User: How can a nanobody cover a patch of hydrophobic side chains on a protein's strands while accommodating the charged residues around it? The target is the ribonuclease P protein component from Patescibacteria bacterium.

Target sequence: MLKKINIIRLKKEFEEIRTRGEIHQSPIFGLVTLDIRSEGESRFGFVISKKISKKAVVRNKIRRLLAESVRVNLKNIKKGYLVLFLVKKEIIGMKFGEVETEVKRMFERMGIKKQEKRLGVEG

Starting nanobody: QVQLVESGGGLVQVGGSLRLSCVVSGSISNFLSMGWYRQAPGKRREMVADIFAGFVENYAGSVKGRFTISRDNAKKTSYLQMNNVKPEDTGVYYCRLDYGRPYWGQGTQVTVSS

Predicted starting complex, target first:
């Protein structure tokens, strides 16, 4: 779903975001962001502990919901960010539309959404 | 100035328990993680446990089920409860705080004897 270029994969990326990131809380996840000031694609990670659910199937479903929410909104996200989702129990049982709505709200609140003057956005 | 002071180290028998404390001083709030690292002679410093973003706990595989990390925000203190200790747990234990950058304590020695 998300392409490799949009996934946090390197140990140094995780170290950077965990030490320098800025966290904001929503009812269903914490969102840690870091502007690495690069022209590269923004990269996303999802932390879903076994405390959320012992069932891997449930954790994988949550991961897919969040990843899809990011994927469908990727055009509206600034480049050069590291973004880490820290999942909370309250996400369990939520539908895609509810999750996507909260993801978009948090992206706008944290200032990682692109500016609205883009002509192609409405077209 | 942010400073970290570890305490509670010492000699402990195999199978015993020990509780380490790390007190944070200075004006800080909204720090991202606190954790414990250890270093045995001739080895690299390794992560033992941390609490990321106040609620995500991570443990090294070698200590999972035996060690528990916790923190008391009112006292600005992190604890590492070490149960059922083994000889390989011997080393200097360092507290780490992530607050814009990593901060480290001076370390406290833990020695496990048979």
């Amino acid at each position: 779903m998300l392409k490799k270029i949009n996934i946090i994969r390197l140990k140094k990326e995780f170290e950077e975001i965990r030490t320098r990131g800025e966290i904001h809380q929503s009812p269903i996840f914490g969102l840690v962001t870091l502007d690495i000031r690069s022209e590269g694609e923004s990269r996303f990670g999802f932390v879903i502990s076994k405390k959320i659910s012992k069932k891997a199937v449930v954790r994988n479903k949550i991961r897919r919901l969040l990843a899809e929410s990011v994927r469908v909104n990727l055009k509206n996200i600034k480049k050069g960010y590291l973004v880490l989702f820290l999942v909370k129990k309250e996400i369990i049982g939520m539908k895609f539309g509810e999750v996507e709505t909260e993801v978009k709200r948090m992206f706008e609140r944290m200032g990682i959404k692109k500016q609205e003057k883009r002509l192609g956005v409405e077209g | 100035q942010v400073q970290l002071v570890e305490s509670g180290g010492g000699l402990v028998q195999v199978g015993g328990s020990l509780r380490l404390s790390c007190v944070v001083s200075g004006s800080i709030s909204n720090f991202l993680s606190m954790g414990w690292y250890r270093q045995a002679p001739g080895k690299r410093r390794e992560m033992v446990a941390d609490i990321f973003a106040g609620f995500v706990e991570n443990y090294a595989g070698s200590v999972k089920g035996r060690f528990t990390i916790s923190r008391d925000n009112a006292k600005k203190t992190s604890y590492l409860q070490m149960n059922n200790v083994k000889p390989e747990d011997t080393g200097v234990y360092y507290c780490r705080l992530d607050y814009g950058r990593p901060y480290w304590g001076q370390g406290t020695q833990v020695t496990v004897s048979s």

Advisor: It has to match both shape and charge. All structures and outcomes here are computed predictions, and none is a measurement. Numbering runs sequentially along each chain, without an antibody scheme.

At the start, binder L32 in CDR1 rests against target R18, G21, I23 and V32. In CDR2, binder F52 and F55 cover the area around target L86, while binder E57 pairs with target K51. Target R18 forms salt bridges with binder D50 and D98.

User: What does the first trial, D to A at position 98, do?

Advisor: The predicted effect is positive. Binder D98, in CDR3, pairs with target R18 and touches T19, and A98 keeps only the T19 contact. Binder S33 also loses its hydrogen bond to target R18, and binder R96 its salt bridge to target E15. In exchange, target T19 gains a hydrogen bond from binder R96 and packing from binder L32 and P102. A closer fit around T19 may outweigh the lost polar contacts. A98 is carried forward.

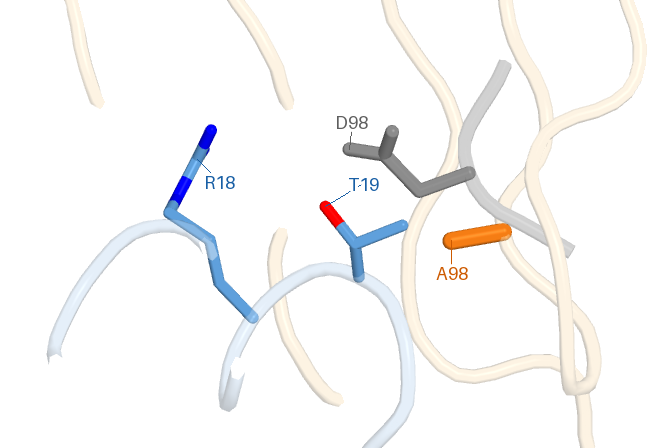
D to A at position 98, with the old side chain in gray, the new one in orange, and target R18 and T19 in blue. The close-ups each come from a single predicted structure, whose polar contacts are dashed; the text counts only contacts that most of the models share.

User: What about L to A at position 32?

Advisor: This has a strongly negative predicted effect. Binder L32 reaches target R18, T19, G21, I23 and V32, whereas the alanine variant cannot be placed reliably on the target. A methyl group is probably too small to fill this space between helix and strands. L32 stays.

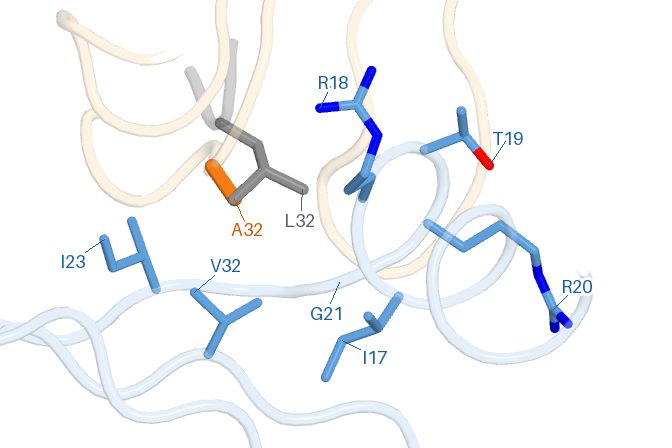
L to A at position 32, near target R18, T19, G21, I23 and V32.

User: And F to Y at position 52 with A to S at position 53?

Advisor: Together, their predicted effect is strongly negative. Binder F52 lies against target R18, L84 and L86, while binder A53 touches target I23 and makes a backbone hydrogen bond to Q25. The variant has no dependable binding geometry. Each replacement adds a hydroxyl near hydrophobic surface, where burial may be costly, but their contributions cannot be separated.

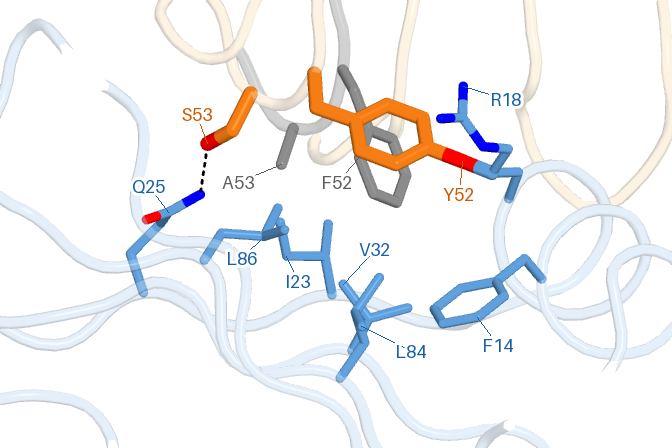
F to Y at position 52 and A to S at position 53, with target R18, I23, Q25, L84 and L86.

User: How does F to N at position 52 fare with E to K at position 57?

Advisor: The predicted effect is strongly negative, and no convincing complex emerges. Asparagine puts a small polar group where the binder's ring covers target L84 and L86. Lysine puts a positive charge where binder E57 pairs with target K51. Either could account for the result.

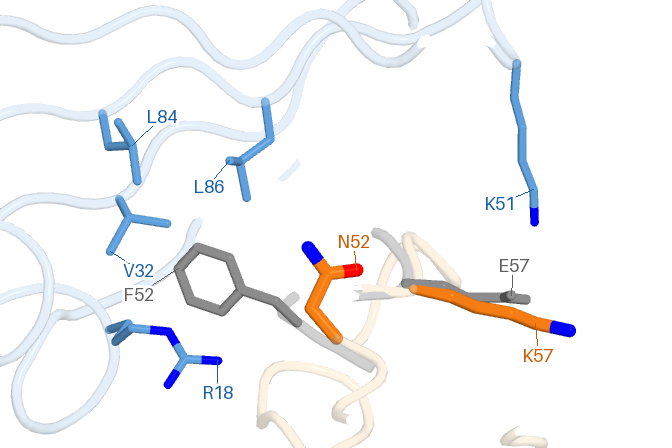
F to N at position 52 and E to K at position 57, laid onto the earlier design's pose beside target R18, K51, L84 and L86.

User: What happens with L to F at position 32 and E to Q at position 57?

Advisor: This pair is strongly negative in the prediction, which leaves the binder's placement uncertain. Phenylalanine may crowd the space that leucine occupies beside target I23 and V32, and neutral glutamine cannot keep the salt bridge to target K51. This trial does not show which matters more.

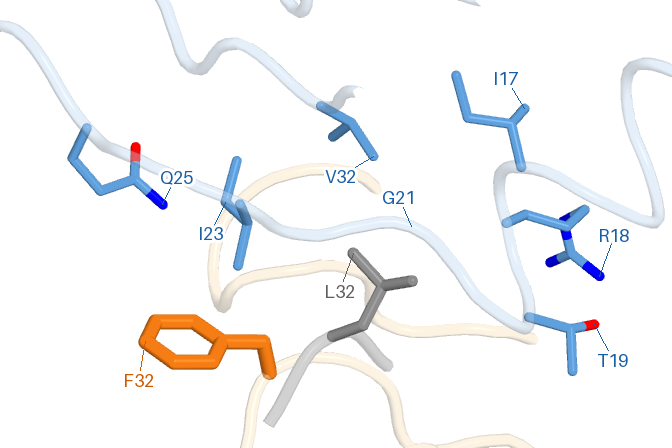
L to F at position 32, laid onto the earlier design's pose near target R18, I23 and V32.

User: And L to P at position 32?

Advisor: A large negative effect is predicted, with no reliable docking. Proline is nonpolar, but its ring folds back onto the backbone and restricts it. It may fail to reach target I23 and V32 as leucine does, or it may distort CDR1.

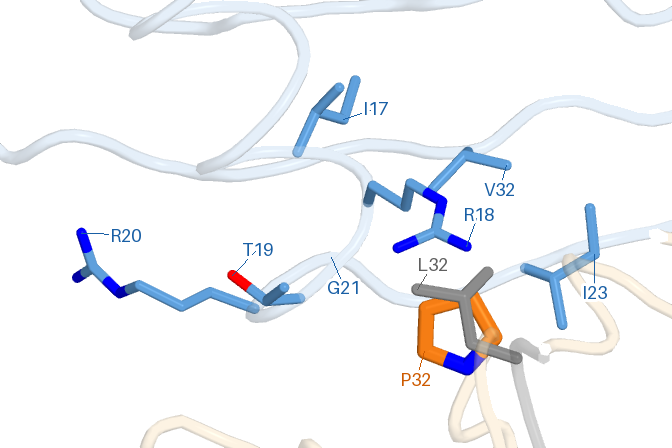
L to P at position 32, beside target R18, T19, G21, I23 and V32.

User: What does G to A at position 100, in CDR3, do?

Advisor: Its predicted effect is strongly negative. Binder G100 only grazes target T19 and R20, yet the alanine variant has no trustworthy placement. The contacts do not explain this. The loop may need a backbone conformation that glycine adopts more easily, and G100 stays.

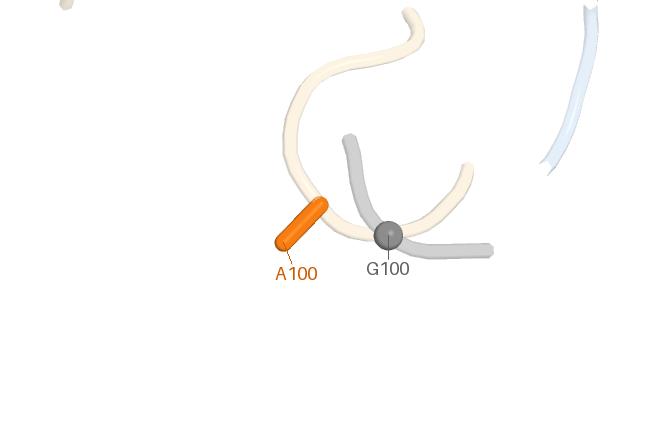
G to A at position 100, with no target residue close enough to draw.

User: How about M to I at position 34?

Advisor: The predicted effect is about neutral. Neither side chain at this CDR1 position makes steady contact with the target, so exchanging one hydrophobic residue for another plausibly leaves the interface alone. The best design so far keeps M34.

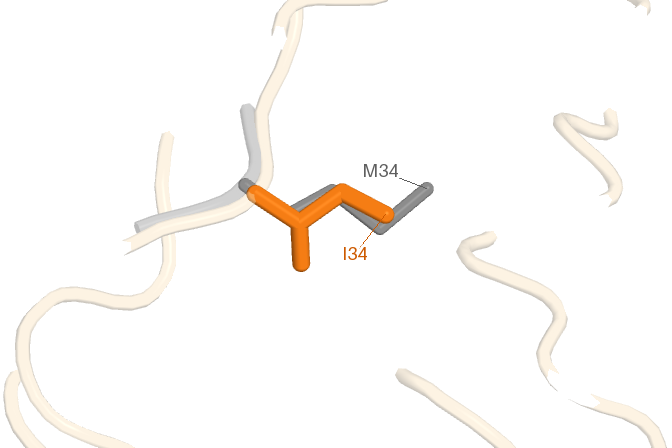
M to I at position 34, with no target residue near enough to show.

User: What comes of F to Y at position 52 with N to V at position 58?

Advisor: The effect is predicted to be negative. Binder Y52 keeps the contacts with target R18, L84 and L86 and adds target V32. Binder N58, also in CDR2, brushes target R18, while V58 makes no steady contact. Burying the hydroxyl may cost more than the added packing returns, although valine could also be responsible. Neither replacement is kept.

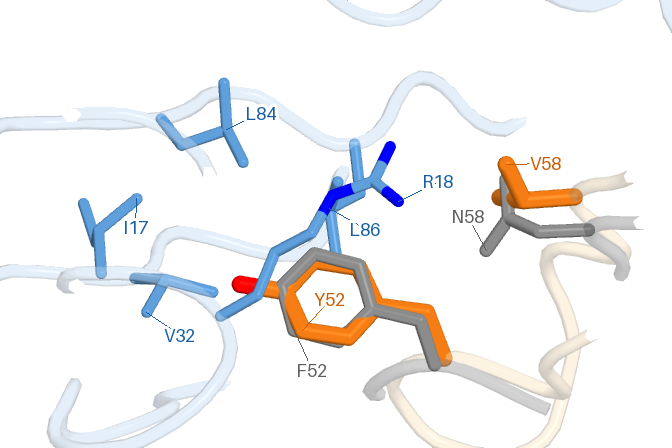
F to Y at position 52 and N to V at position 58, with target R18, V32, L84 and L86.

User: And F to Y at position 52 with R to P at position 101?

Advisor: Here the predicted effect is strongly negative, with no well-defined complex. Binder R101 has only a glancing contact with target T19, so proline may act by reshaping CDR3. Tyrosine could also contribute by bringing its hydroxyl toward target L84 and L86.

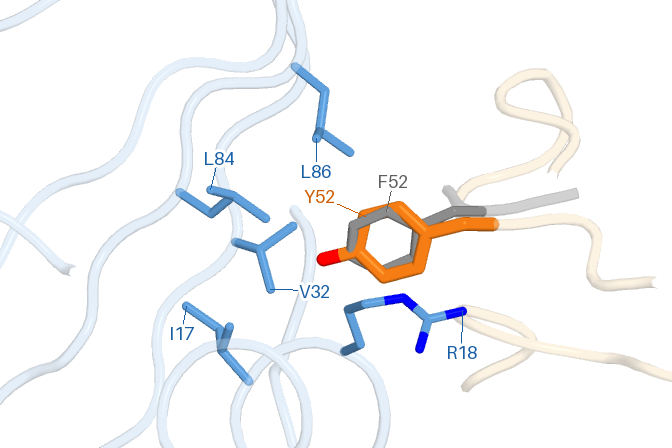
F to Y at position 52, near target I17, R18, V32, L84 and L86.

User: What about L to V at position 32 with P to A at position 102?

Advisor: This trial has a positive predicted effect. Binder V32 loses leucine's contact with target R18 but keeps target T19, G21, I23 and V32. In CDR3, A102 only skims target T19, where P102 sits against it, and binder F52 gains contact with target V32. A compact branched residue or a freer loop may let the surfaces settle together, but neither replacement is isolated. Both join A98 in the best design so far.

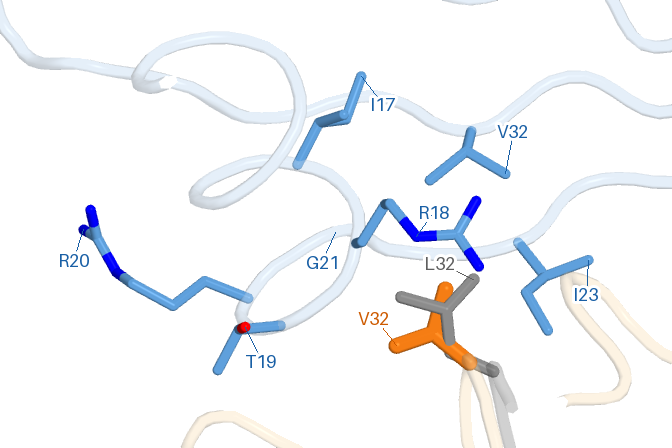
L to V at position 32, with target R18, T19, G21, I23 and V32.

User: How does F to D at position 55 turn out?

Advisor: It is strongly negative in its predicted effect. Binder F55, in CDR2, lies across target G30, L86 and K88, and the aspartate variant finds no reliable orientation. An acid might seem to suit the nearby lysine, but this spot apparently depends on nonpolar coverage, perhaps including the lysine's carbon chain.

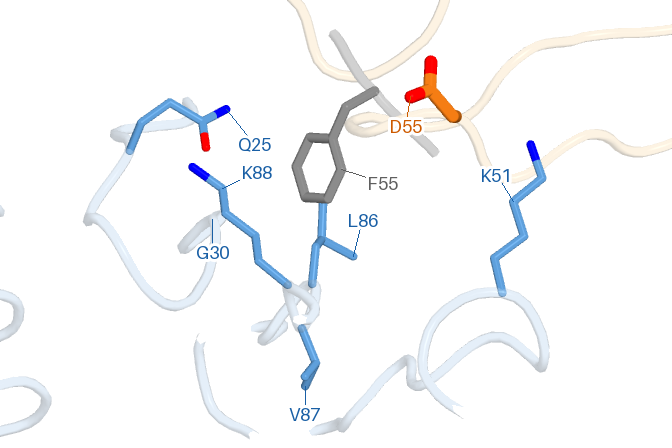
F to D at position 55, beside target G30, L86, V87 and K88.

User: And F to R at position 52 with R to P at position 96?

Advisor: The prediction is a large negative effect, without a credible bound arrangement. Binder F52 contacts target R18, V32, L84 and L86, so arginine would bring charge onto hydrophobic surface beside another arginine. Proline removes the binder R96 side chain, and may disturb CDR3 and its hydrogen bond to target T19. Either replacement could be the cause.

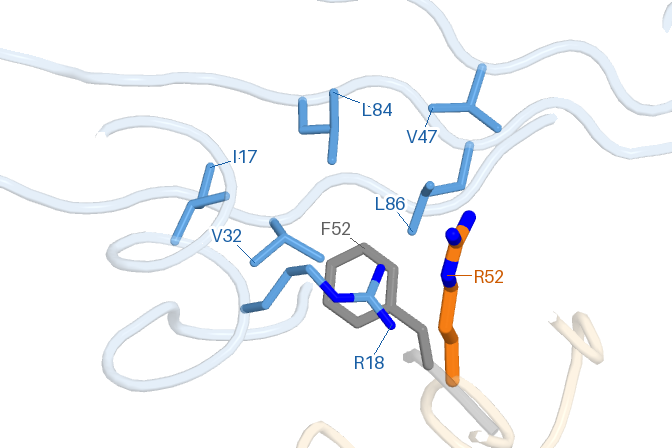
F to R at position 52, laid onto the earlier design's pose near target R18, V32, L84 and L86.

User: What do F to L at position 52 and A to G at position 53 do?

Advisor: Their predicted effect is positive. Binder L52 keeps only target L86 among the ring's partners. Binder G53 gives up target I23 but retains the backbone hydrogen bond to Q25. Elsewhere, binder V32 trades target T19 for R18, binder F55 loses target G30, and binder V56 loses target L86. These contacts, mostly losses, do not explain the improvement. Smaller residues may ease strain in CDR2, though neither can be credited alone. Both are carried forward.

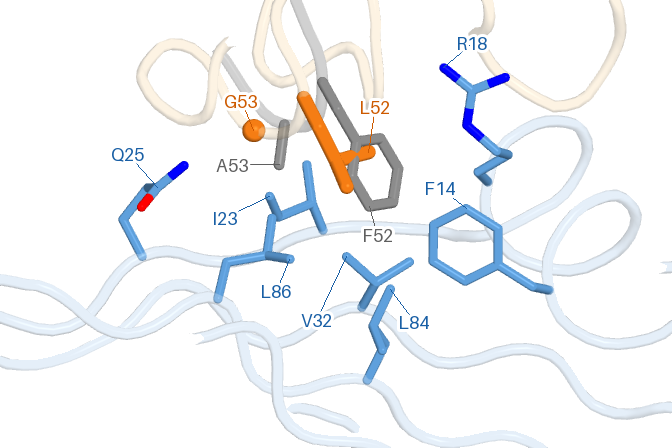
F to L at position 52 and A to G at position 53, with target R18, I23, Q25, V32, L84 and L86.

User: How about Y to S at position 99?

Advisor: The predicted effect is roughly neutral. Both residues at this CDR3 position just brush target T19, which suggests that the ring adds little to the interface. The best design so far retains Y99.

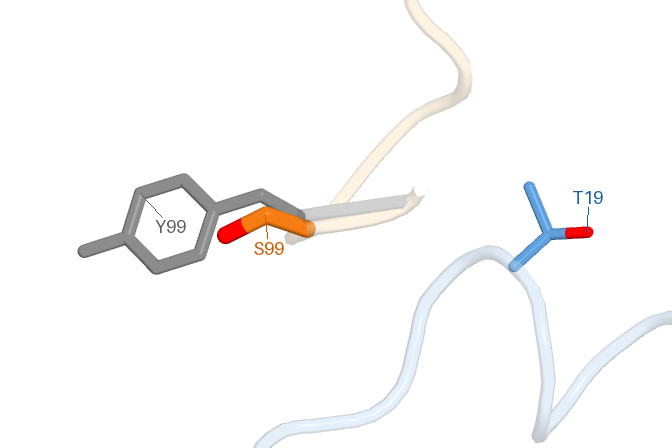
Y to S at position 99, near target T19.

User: And V to F at position 32?

Advisor: That replacement has a strongly negative predicted effect. Binder V32 contacts target R18, G21, E22, I23 and V32. Binder F32 still packs, gaining target I17 and L86 but losing G21 and E22. The ring seems too bulky to sit as valine does, so valine stays.

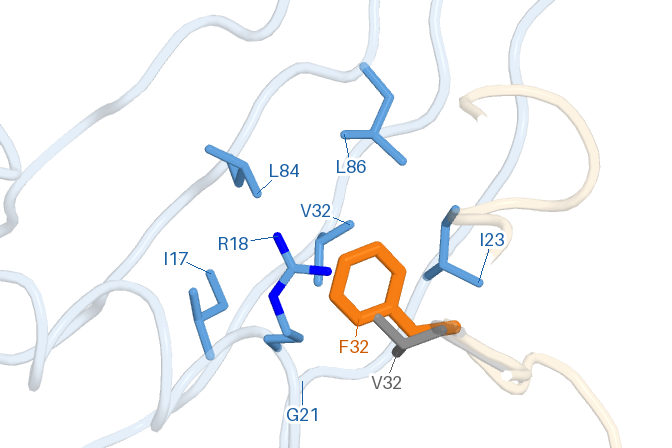
V to F at position 32, with target I17, R18, G21, I23, V32 and L86.

User: Which design is best overall?

Advisor: It is the design from trial 14, which is predicted to be far better than the start and has a confidently modelled interface. It carries L to V at position 32, F to L at position 52, A to G at position 53, D to A at position 98 and P to A at position 102.

Final nanobody: QVQLVESGGGLVQVGGSLRLSCVVSGSISNFVSMGWYRQAPGKRREMVADILGGFVENYAGSVKGRFTISRDNAKKTSYLQMNNVKPEDTGVYYCRLAYGRAYWGQGTQVTVSS

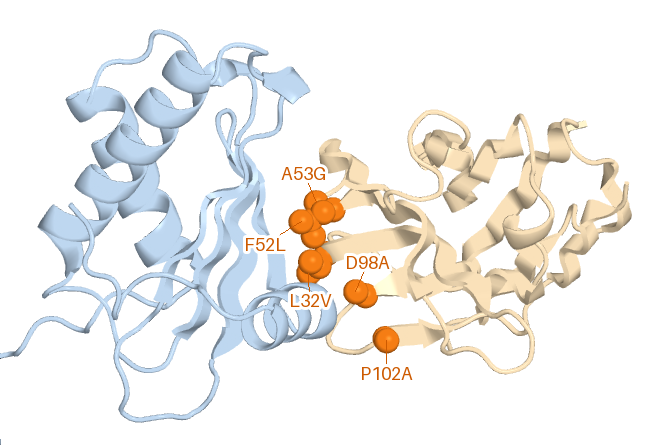
The final complex, with the target in pale blue, the binder in pale orange, and side chains that differ from the start as orange spheres.

User: What does this target want from a binder?

Advisor: The predictions favor a hydrophobic center with carefully sized side chains. Binder position 32 suits a branched aliphatic residue, valine or leucine, against target G21, I23 and V32, while alanine, proline and phenylalanine all fare much worse. Around target L86, they favor binder F55 and a nonpolar residue at position 52, with the best design pairing L52 with G53, whose backbone bonds to target Q25.

Around that center, the favored design pairs binder D50 with target R18 and binder E57 with target K51, though no trial isolates either salt bridge. Binder R96 and A98 meet target T19, and alanine is preferred to aspartate at position 98 even at the cost of salt bridges. Binder G100 is worth keeping despite its slight contact, while positions 34 and 99 tolerate the replacements tried.

The predictions argue against aspartate at binder position 55. They also disfavor polar or charged residues at position 52, loss of the acid at 57, and proline at 96 or 101, although that evidence comes only from paired replacements.